Student: What is the target here, and what are we starting from?

Tutor: The target is a peptidylprolyl isomerase from Chaetomium, an enzyme that helps peptide bonds next to proline switch between cis and trans. The binder is an antibody Fv, one heavy and one light variable domain.

Student: Here are the sequences, then.
Target: MGVTRTTHVTGDGPQPVKGQTVTIEYTGWLKDTSQPSNRGKMFDTSVGGADFVTEIGIGRLITGWDEAVLDMRVGERATLDITSDYGYGEKGFHGHIPPNADLIFDVHLKAVQ
Starting Fv: VH: EVKLEESGGGLVQPGGSMKLSCAASGFTRNDFHIDWVRQSPEKGLEWVAEIIQLRKLNAIHYAESVKGRFTVSRDDSKSSVYLQMNSLRAEDTGIYYCSGFDGDYWGQGTLVTVSA VL: QVVLTQSPGIMSASPGEKVTITCSASSSVSEMYWFQQKPGTSPKLWIYSASKLASGVPARFRGSGSGTSYSLTISRMEAEDAATYYCQQVTPTTVTFGGGTKLEIK

In silico complex, binder last:
């Protein structure tokens, strides 16, 4: 239950503080244990476009991100394995995230301000 | 708590234009989904358009019956979504609702009457 | 494009009767919703994910089905249940409503 962060590349930069603006490159998949690396259908990505810029830790994002990204350092690349209660819950998100879906994100924290 | 309120309906002639507003308050999440849904005695509930934000995914989709004539837009500074309706036809007559969070919230509706 | 066909279009039931309203899809759907609407009011979400009751919905309501065949059942009709019920399916790009079922109390 919750979010599990697996770090692939450590970061040397600052750790975000609640309310700061972060710049993140990410890809998100529905978790599917029948697929390679548990990555099912991709539902969203910032790759190929502008990075995702947002305030962190203040309830603008799903709980799994708000918690896990606060523990990252700038430069870090990690995988977030998020249970549905830390994601979009039992209702999901209108045709894109089904009910009770667990999620896999690859994230790269590029900057904090 | 999210609240939705439509405005801008009224009487308009065929071929005319009208802009509806959906004011949303209490919305705190970065991701959101608003639908425009209309209702007439003849057709019941009929989906018109949606506007979605899911992180970087931004999409606007339209029912075939309104594609090319209706445009959805938003103004985040006013927490509002708009429906610009052009080239209106009699069959566009109905009560127009905005609906949010997969149908959890509905406004009160605004009546659009397209009549010569 | 998925077409939702509700049956019956209109029906009456006495207090205490079991009521079943059906919604058939022209192709398999993954998410089915039901809405209740009373005259002069906005629709209300009643059932989501085919079988889960929205907040405040009485336990006498049940949703069921999968694939192309879905139903809303009231185990024992109450006067307050008289309303029009709409099914709805959702895809990443479209939303479709059924034609509605008007449920009246005898």
């Amino acid at each position: 239950m919750g979010v599990t962060r697996t770090t692939h590349v450590t970061g040397d930069g600052p750790q975000p503080v609640k309310g700061q603006t972060v710049t993140i490159e990410y890809t998100g998949w529905l978790k599917d244990t029948s697929q390679p690396s548990n990555r099912g259908k991709m539902f969203d990505t910032s790759v190929g476009g502008a990075d995702f810029v947002t305030e962190i830790g203040i309830g603008r994002l799903i709980t799994g991100w708000d918690e896990a990204v606060l523990d990252m350092r700038v430069g870090e690349r990690a995988t977030l394995d998020i249970t549905s209660d830390y994601g979009y819950g039992e209702k999901g998100f209108h045709g894109h995230i089904p009910p009770n879906a667990d999620l896999i994100f690859d994230v790269h924290l590029k900057a904090v301000q | 708590e999210v609240k939705l309120e439509e405005s801008g309906g009224g009487l308009v002639q065929p071929g005319g234009s009208m802009k509806l507003s959906c004011a949303a308050s209490g919305f705190t999440r970065n991701d959101f989904h608003i639908d425009w849904v209309r209702q007439s005695p003849e057709k019941g509930l009929e989906w018109v358009a949606e506007i979605i934000q899911l992180r970087k995914l931004n999409a606007i989709h339209y029912a075939e019956s309104v594609k090319g004539r209706f445009t959805v837009s938003r103004d985040d500074s006013k927490s509002s979504v708009y429906l610009q309706m052009n080239s209106l036809r009699a069959e566009d007559t109905g009560i127009y609702y905005c609906s949010g969070f997969d149908g959890d919230y509905w406004g009160q509706g605004t009546l659009v009457t397209v009549s010569a | 494009q998925v077409v939702l066909t509700q049956s019956p279009g209109i029906m009456s039931a006495s207090p205490g009767e079991k009521v079943t309203i059906t919604c058939s899809a022209s192709s398999s759907v993954s998410e089915m919703y039901w809405f209740q609407q009373k005259p002069g009011t906005s629709p209300k979400l009643w059932i989501y994910s085919a079988s889960k009751l929205a907040s405040g919905v009485p336990a006498r309501f049940r949703g069921s089905g999968s694939g192309t065949s879905y139903s809303l059942t009231i185990s024992r009709m109450e006067a307050e249940d008289a309303a029009t019920y709409y099914c709805q399916q959702v895809t990443p790009t479209t939303v479709t409503f059924g034609g509605g079922t008007k449920l009246e109390i005898k």

Tutor: Number each chain sequentially from its first residue. Every structure and binding effect we discuss is inferred by computation, not observed in an experiment, so real binding remains unknown.

The site has an aromatic pocket, Y26, F52, W65 and F105, where heavy R55 sits. Heavy K56 lies at its rim, near D44, S46 and A50. Next comes a long loop, E90 to P99, which meets both chains: heavy L54 touches F93 and I97 there, and Y88 just before it, while heavy D104 pairs with K91. Heavy R29 and N30 cover R60 to I62.

Student: The first mutant combines heavy R55->A, heavy D31->Y, heavy F32->V and light Y33->F. R55 lies against all four pocket aromatics. D31 grazes R60, Y88 and F93, F32 grazes F93, and light Y33 grazes K91. Should I expect this to leave binding to the target intact, or change it?

Tutor: Change it, for the worse, and by a large predicted margin. The model finds no reliable placement for this mutant, so there are no new contacts to read. Alanine is probably too small to fill the space R55 occupied, but four mutations came together and the blame can't be divided. The parent sequence stays the starting Fv.

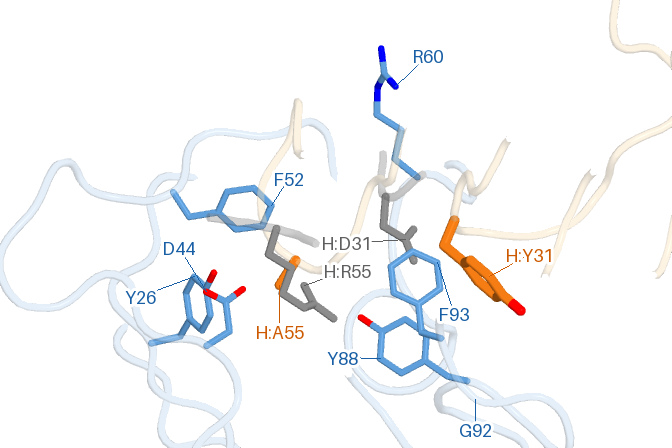
Heavy R55->A and heavy D31->Y, old side chains gray and new ones orange, with target residues Y26, D44, F52, R60, Y88, G92 and F93 in blue. Only one of the repeated predictions is pictured each time, with dashes for its possible hydrogen bonds; some don't hold up in repeat predictions, and the text doesn't count them.

Student: Consider heavy L54->Y, heavy I52->V, light Y33->L and light P92->T. L54 touches Y88, F93 and I97, and I52 touches F93. Light Y33 grazes K91, and the backbone of light P92 hydrogen-bonds to H96. Does this raise, lower, or preserve binding?

Tutor: Lowers it, far below the parent in the prediction. Again no dependable complex emerges. Tyrosine is bulkier than leucine and may not fit among Y88, F93 and I97, though the group doesn't isolate that. The parent is unchanged.

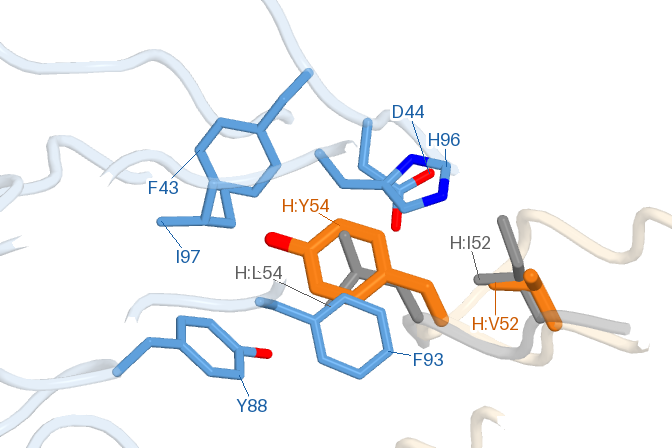
Heavy L54->Y and heavy I52->V beside target residues F43, D44, Y88, F93, H96 and I97.

Student: Would ordering heavy L54->Q, heavy D35->G, heavy D104->Y and light Y48->P together give me a better binder than I have now? L54 has the contacts you just described, and D35 grazes H94. D104 forms a salt bridge with K91, and light Y48 hydrogen-bonds to E90 and rests on K91.

Tutor: No, a much worse binder is predicted, with no trustworthy pose to inspect. One likely cost is that tyrosine at 104 carries no negative charge to pair with K91. The other three mutations could matter as much, and the parent stays put.

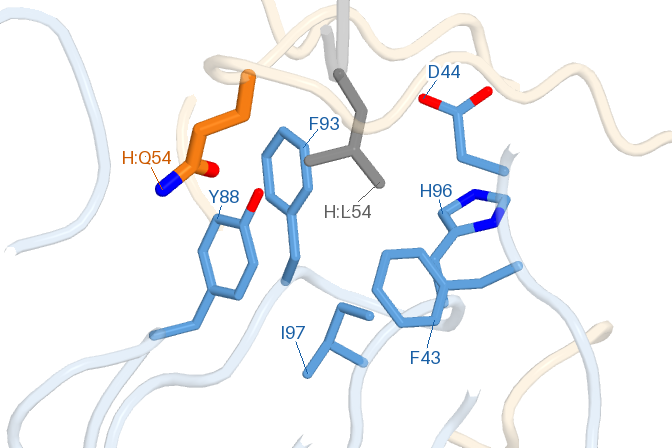
Heavy L54->Q beside target residues F43, D44, Y88, F93, H96 and I97.

Student: Now a single mutation, heavy R55->L, at the residue lying against Y26, F52, W65 and F105. Should I expect binding to stay intact, or change?

Tutor: Change, for the better, according to the prediction. L55 touches the same four aromatics, and its backbone gains a hydrogen bond to D44; light S49 loses its contact with P99. Leucine probably suits this pocket because it is hydrophobic and brings no charge into it. The parent sequence now carries heavy L55.

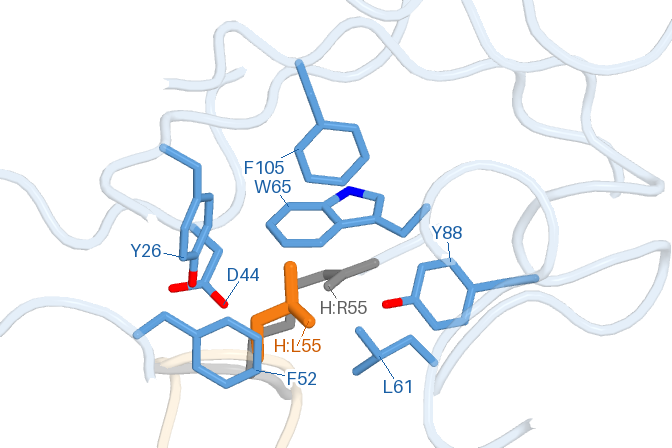
Heavy R55->L beside target residues Y26, D44, F52, L61, W65, Y88 and F105.

Student: Consider heavy L54->V alone. In this parent, L54 touches F43, Y88, F93 and I97. Does it raise, lower, or preserve binding?

Tutor: Lowers it, in the prediction. V54 keeps only F93, and K56 loses its side-chain hydrogen bond to the backbone of D51. Valine is shorter than leucine, which likely explains the lost reach. The parent keeps L54.

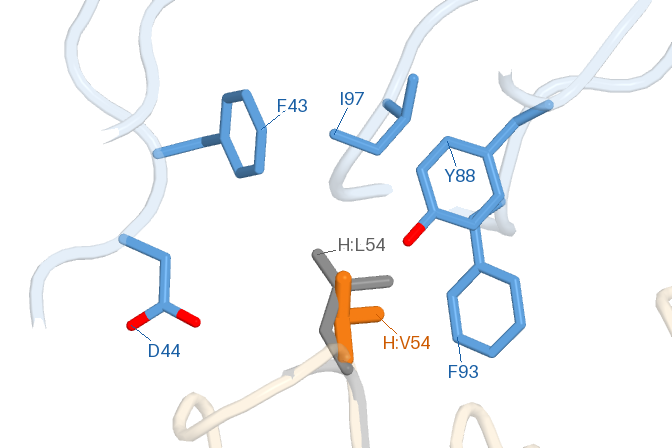
Heavy L54->V beside target residues F43, D44, Y88, F93 and I97.

Student: Would heavy R29->Q, heavy T28->Q and light V95->Y give me a better binder? R29 rests on L61 and I62, T28 grazes G59 and R60, and light V95 grazes H94.

Tutor: No, a worse binder is predicted. Q29 merely skims G59 and R60, and Q28 is no closer than T28 was. Y95 does settle on H94, N30 reaches F52, D31 hydrogen-bonds to Y88, and light E31 meets P99. Against that, K56 loses S46 and its side-chain hydrogen bonds to the backbones of A50 and D51, a plausible cost. No single mutation can be blamed, and the parent stands.

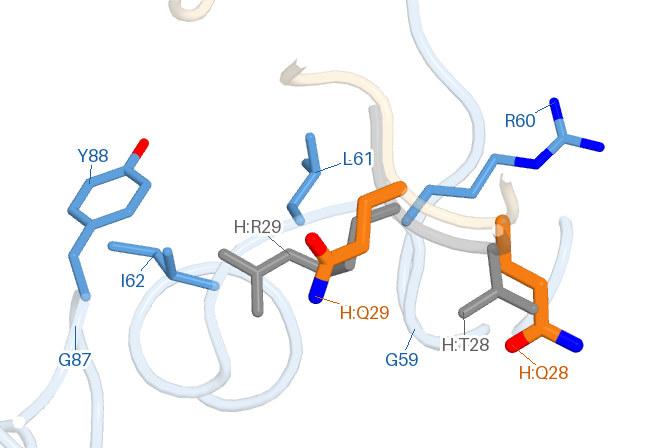
Heavy R29->Q and heavy T28->Q beside target residues G59, R60, L61, I62, G87 and Y88.

Student: Next is heavy H33->N. H33 touches F93 and H94 and hydrogen-bonds to H94. Should I expect binding to stay intact, or change?

Tutor: Stay intact, as far as the prediction can tell. N33 still rests on H94 but gives up F93 and the hydrogen bond. The backbone of heavy F101 gains one to K91, which may offset the loss. The parent keeps H33.

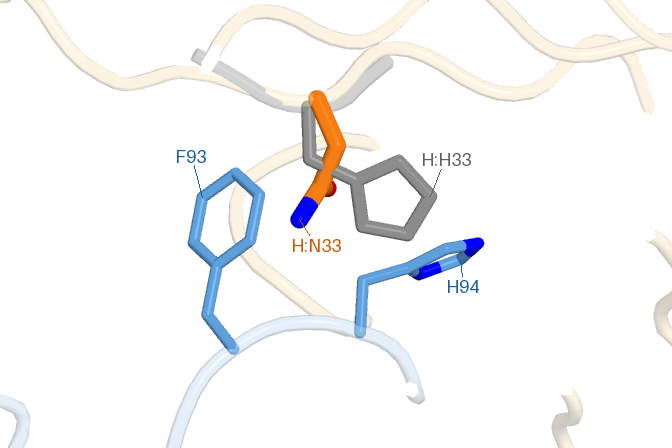
Heavy H33->N beside target residues F93 and H94.

Student: Consider heavy L55->M, back in the aromatic pocket, where L55 also has its backbone hydrogen bond to D44. Does it raise, lower, or preserve binding?

Tutor: Preserves it, by prediction. M55 touches the same four aromatics, though the hydrogen bond to D44 goes and D31 leaves Y88. Methionine is also hydrophobic and of similar size, which probably explains the tie. L55 remains in the parent.

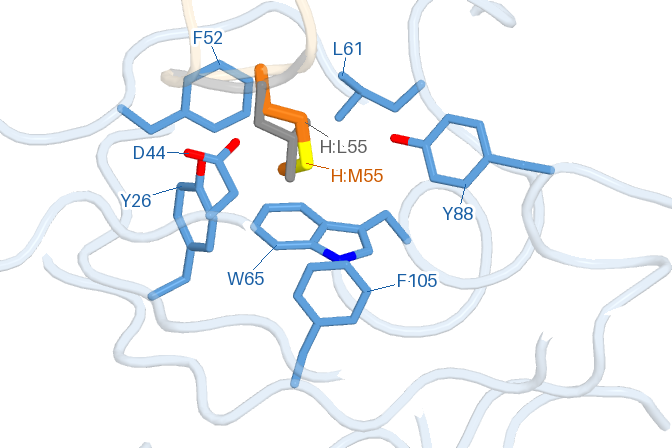
Heavy L55->M beside target residues Y26, D44, F52, L61, W65, Y88 and F105.

Student: Would light E31->W, heavy N30->Q and heavy D102->N together give me a better binder? Light E31 grazes G95 and P99. N30 shares a backbone hydrogen bond with R60, and D102 hydrogen-bonds to H94 and rests on it.

Tutor: Yes, a better binder is predicted. W31 spreads over H94 through P98, where its large aromatic surface likely helps. Q30 keeps the backbone bond and adds F52, R60 and L61. The side chain of N102 hydrogen-bonds to the backbones of G92 and H94. The three can't be ranked, but all join the parent sequence.

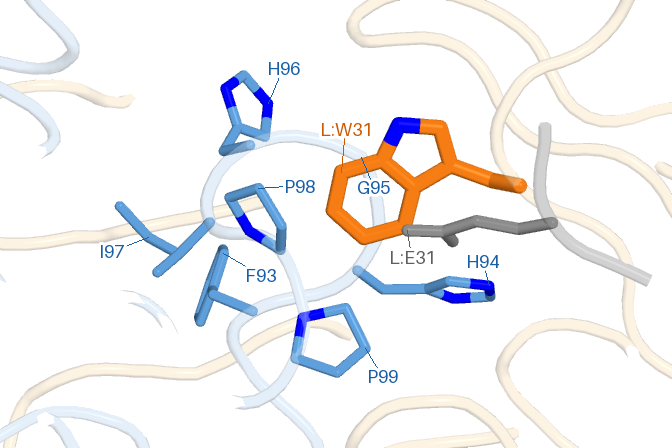
Light E31->W beside target residues F93, H94, G95, H96, I97, P98 and P99.

Student: Should I expect heavy K56->A, heavy L55->M, heavy H33->N and light W31->F to leave binding intact, or change it? The side chain of K56 hydrogen-bonds to the backbones of A50 and D51, and its own backbone to Y26 and D44. L55 fills the pocket, H33 touches F93 and H94, and W31 covers H94 to P98.

Tutor: Change it, for the worse, the prediction says. A56 keeps the backbone bonds but, lacking an amine, loses those to A50 and D51. F31 no longer touches H94 or H96. N33 and M55 were each neutral alone in an earlier parent, so K56->A and W31->F are the likelier culprits, though that isn't proven. The parent is unchanged.

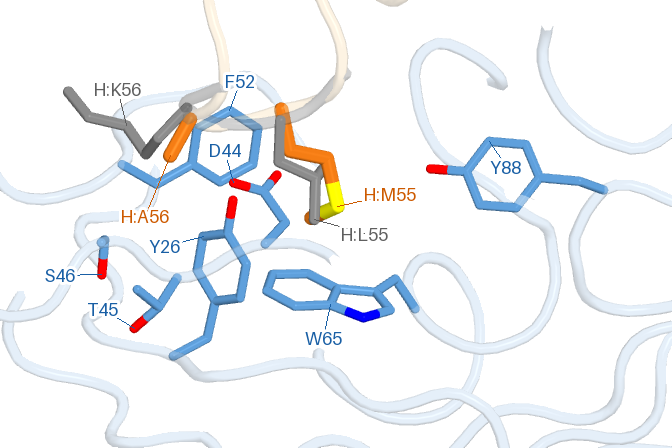
Heavy K56->A and heavy L55->M beside target residues Y26, D44, T45, S46, F52, W65 and Y88.

Student: Consider heavy L55->R, heavy L54->Q and light S49->G. L55 is in the pocket, L54 touches Y88, F93 and H96, and light S49 touches P99. Does this raise, lower, or preserve binding?

Tutor: Lowers it, with a large predicted drop and no reliable complex. Both heavy mutations put polar side chains where hydrophobic ones sat, a likely problem, but their shares can't be separated. The parent holds.

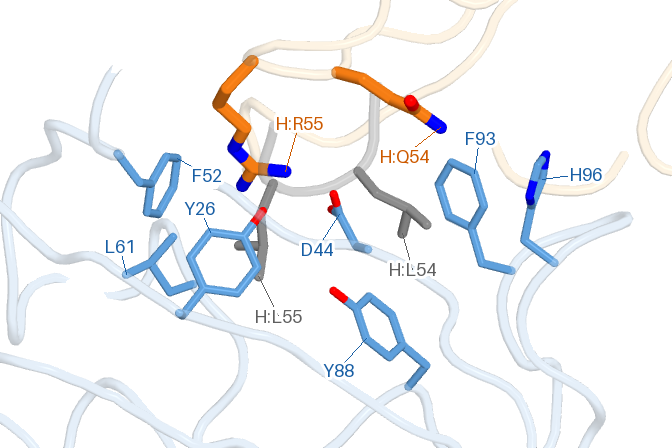
Heavy L55->R and heavy L54->Q, laid onto the earlier design's pose, beside target residues Y26, D44, F52, L61, Y88, F93 and H96.

Student: Would heavy K56->E, heavy T28->V and heavy H33->F give me a better binder? K56 has the bonds you described, T28 grazes G59 and R60, and H33 touches F93 and H94.

Tutor: No, a far worse one is predicted. V28 and F33 keep their predecessors' contacts. E56 keeps its backbone bonds but loses the side-chain bonds to A50 and D51. A negative charge near D44 and D51 is probably unwelcome, though the mutations weren't separated. The parent stays.

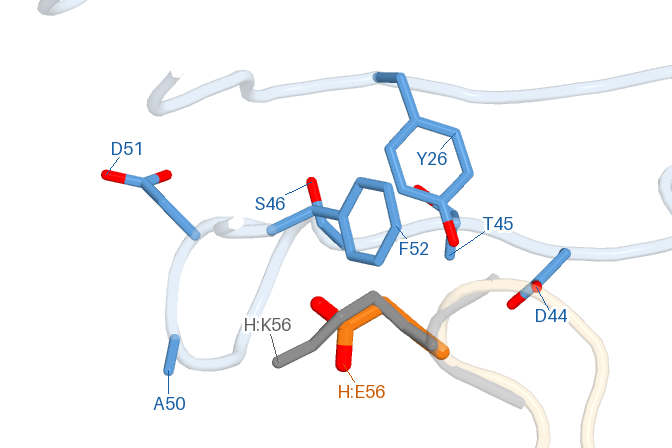
Heavy K56->E beside target residues Y26, D44, T45, S46, A50, D51 and F52.

Student: Should I expect heavy L57->I to leave binding intact, or change it? L57 touches D44 and H96, and its backbone hydrogen-bonds to D44.

Tutor: Leave it intact, by prediction. I57 touches the same residues, but its backbone bond goes, as do L55's to D44 and light P92's to H96. D31 gains Y88 and L54 gains I97. The contacts alone don't explain so even a result. L57 stays in the parent.

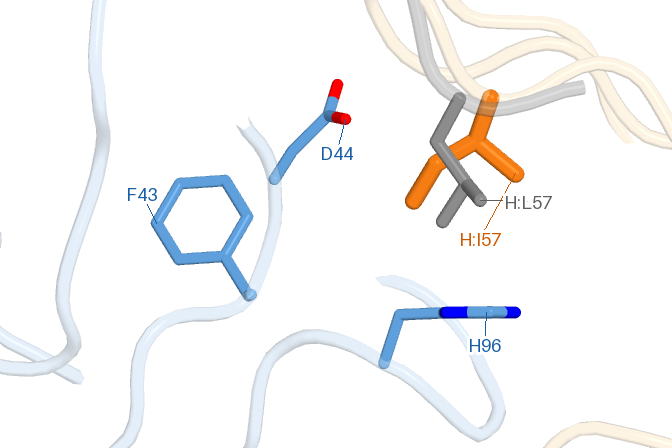
Heavy L57->I beside target residues F43, D44 and H96.

Student: Consider heavy L54->I, heavy D31->Y, heavy R29->L and light Y33->N. L54 touches Y88, F93 and H96, D31 touches F93, R29 touches L61 and I62, and light Y33 touches H94. Does this raise, lower, or preserve binding?

Tutor: Lowers it, far below the parent in the prediction. I54 keeps its contacts and Y31 even adds I62 and Y88. But L29 only skims G59 to L61, and N33 on the light chain loses H94, perhaps because asparagine is smaller than tyrosine. The drop can't be pinned on one mutation, and the parent remains.

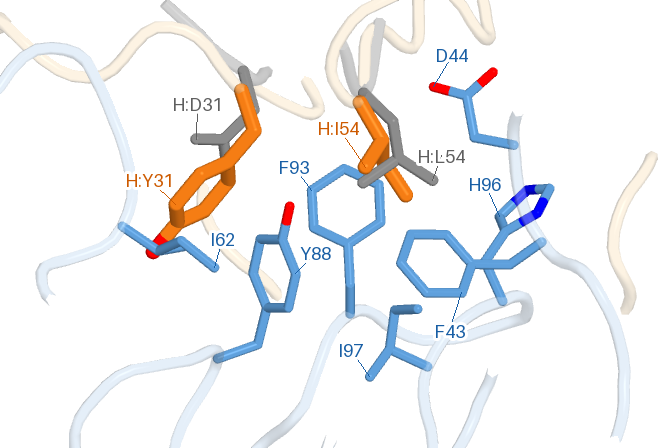
Heavy L54->I and heavy D31->Y beside target residues F43, D44, I62, Y88, F93, H96 and I97.

Student: Would heavy D31->N alone give me a better binder? D31 touches F93.

Tutor: No, a worse binder is predicted. N31 still touches F93, and L54 trades H96 for F43 and I97, so the contacts don't explain the loss. The missing negative charge, with R60 nearby, is one possible reason. The parent keeps D31.

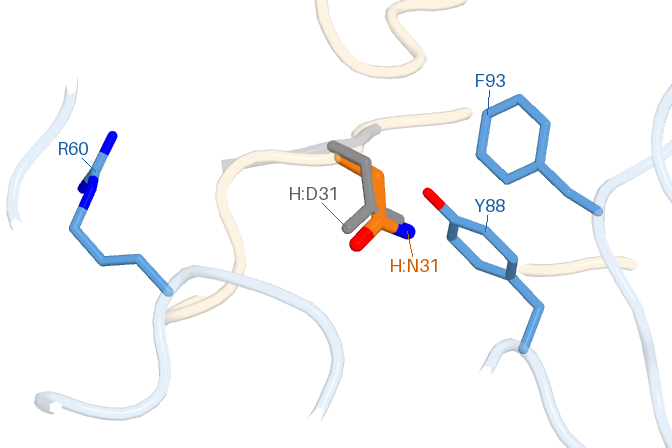
Heavy D31->N beside target residues R60, Y88 and F93.

Student: Should I expect heavy Q30->I, heavy H33->N, heavy D104->E and light M32->F to leave binding intact, or change it? Q30 touches F52, R60 and L61 and shares a backbone bond with R60. H33 touches F93 and H94, D104 pairs with K91, and light M32 has no steady target contact.

Tutor: Change it, for the better, in the prediction. I30 keeps F52 and the backbone bond, N33 keeps both its contacts, and E104 keeps the salt bridge, as its negative charge would allow. F32 still touches nothing lasting, while D31 regains Y88. Credit can't be split, so all four enter the parent sequence.

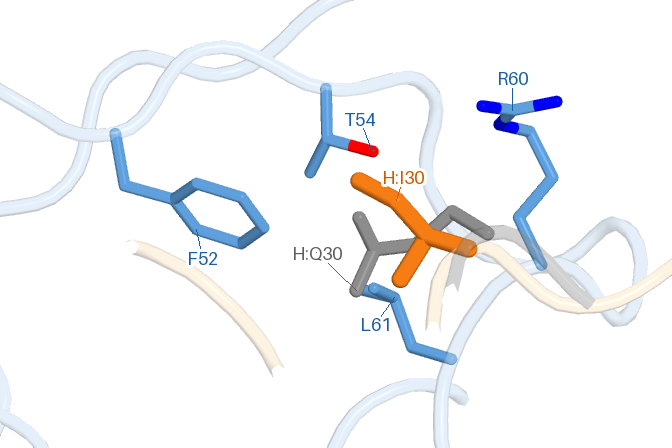
Heavy Q30->I beside target residues F52, T54, R60 and L61.

Student: So which design is the overall best?

Tutor: This last parent, predicted to bind far better than the start. It carries heavy I30, N33, L55, N102 and E104, with light W31 and F32.
Final Fv: VH: EVKLEESGGGLVQPGGSMKLSCAASGFTRIDFNIDWVRQSPEKGLEWVAEIIQLLKLNAIHYAESVKGRFTVSRDDSKSSVYLQMNSLRAEDTGIYYCSGFNGEYWGQGTLVTVSA VL: QVVLTQSPGIMSASPGEKVTITCSASSSVSWFYWFQQKPGTSPKLWIYSASKLASGVPARFRGSGSGTSYSLTISRMEAEDAATYYCQQVTPTTVTFGGGTKLEIK

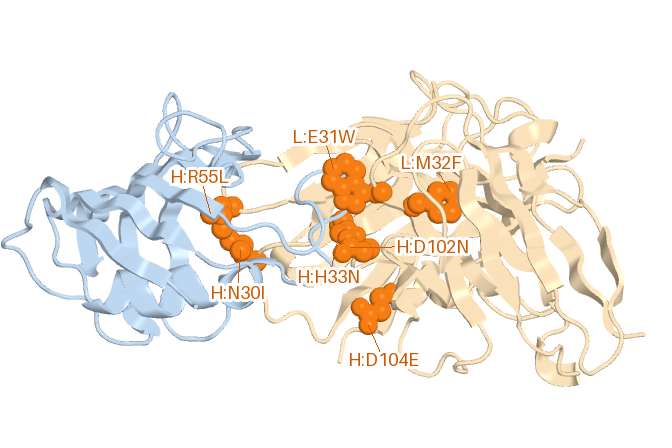
The whole final complex, target pale blue and binder pale orange, with side chains that differ from the start as orange spheres.

Student: What does this target want from a binder?

Tutor: The predictions favor a medium-sized hydrophobic side chain at heavy 55, in the aromatic pocket: leucine beats arginine, and methionine matches leucine. They favor leucine at heavy 54, since valine alone is worse and tyrosine, glutamine and isoleucine appear only in losing groups. Heavy 56 seems to want lysine, whose side chain reaches the backbones of A50 and D51; alanine and glutamate both sit in losing groups.

Keep aspartate at heavy 31, and an acid at heavy 104 to pair with K91. Heavy 30 tolerates asparagine, glutamine or isoleucine with its backbone bond to R60 intact, and heavy 33 accepts asparagine. On the light chain, tryptophan at 31 looks valuable across H94 to P98, though it arrived with other mutations. Light Y33 and Y48 are best left alone, as their replacements appear only in losing groups.

Above all, the predictions advise against shrinking or charging the side chain in the aromatic pocket, putting a negative charge at heavy 56, or removing the one that faces K91.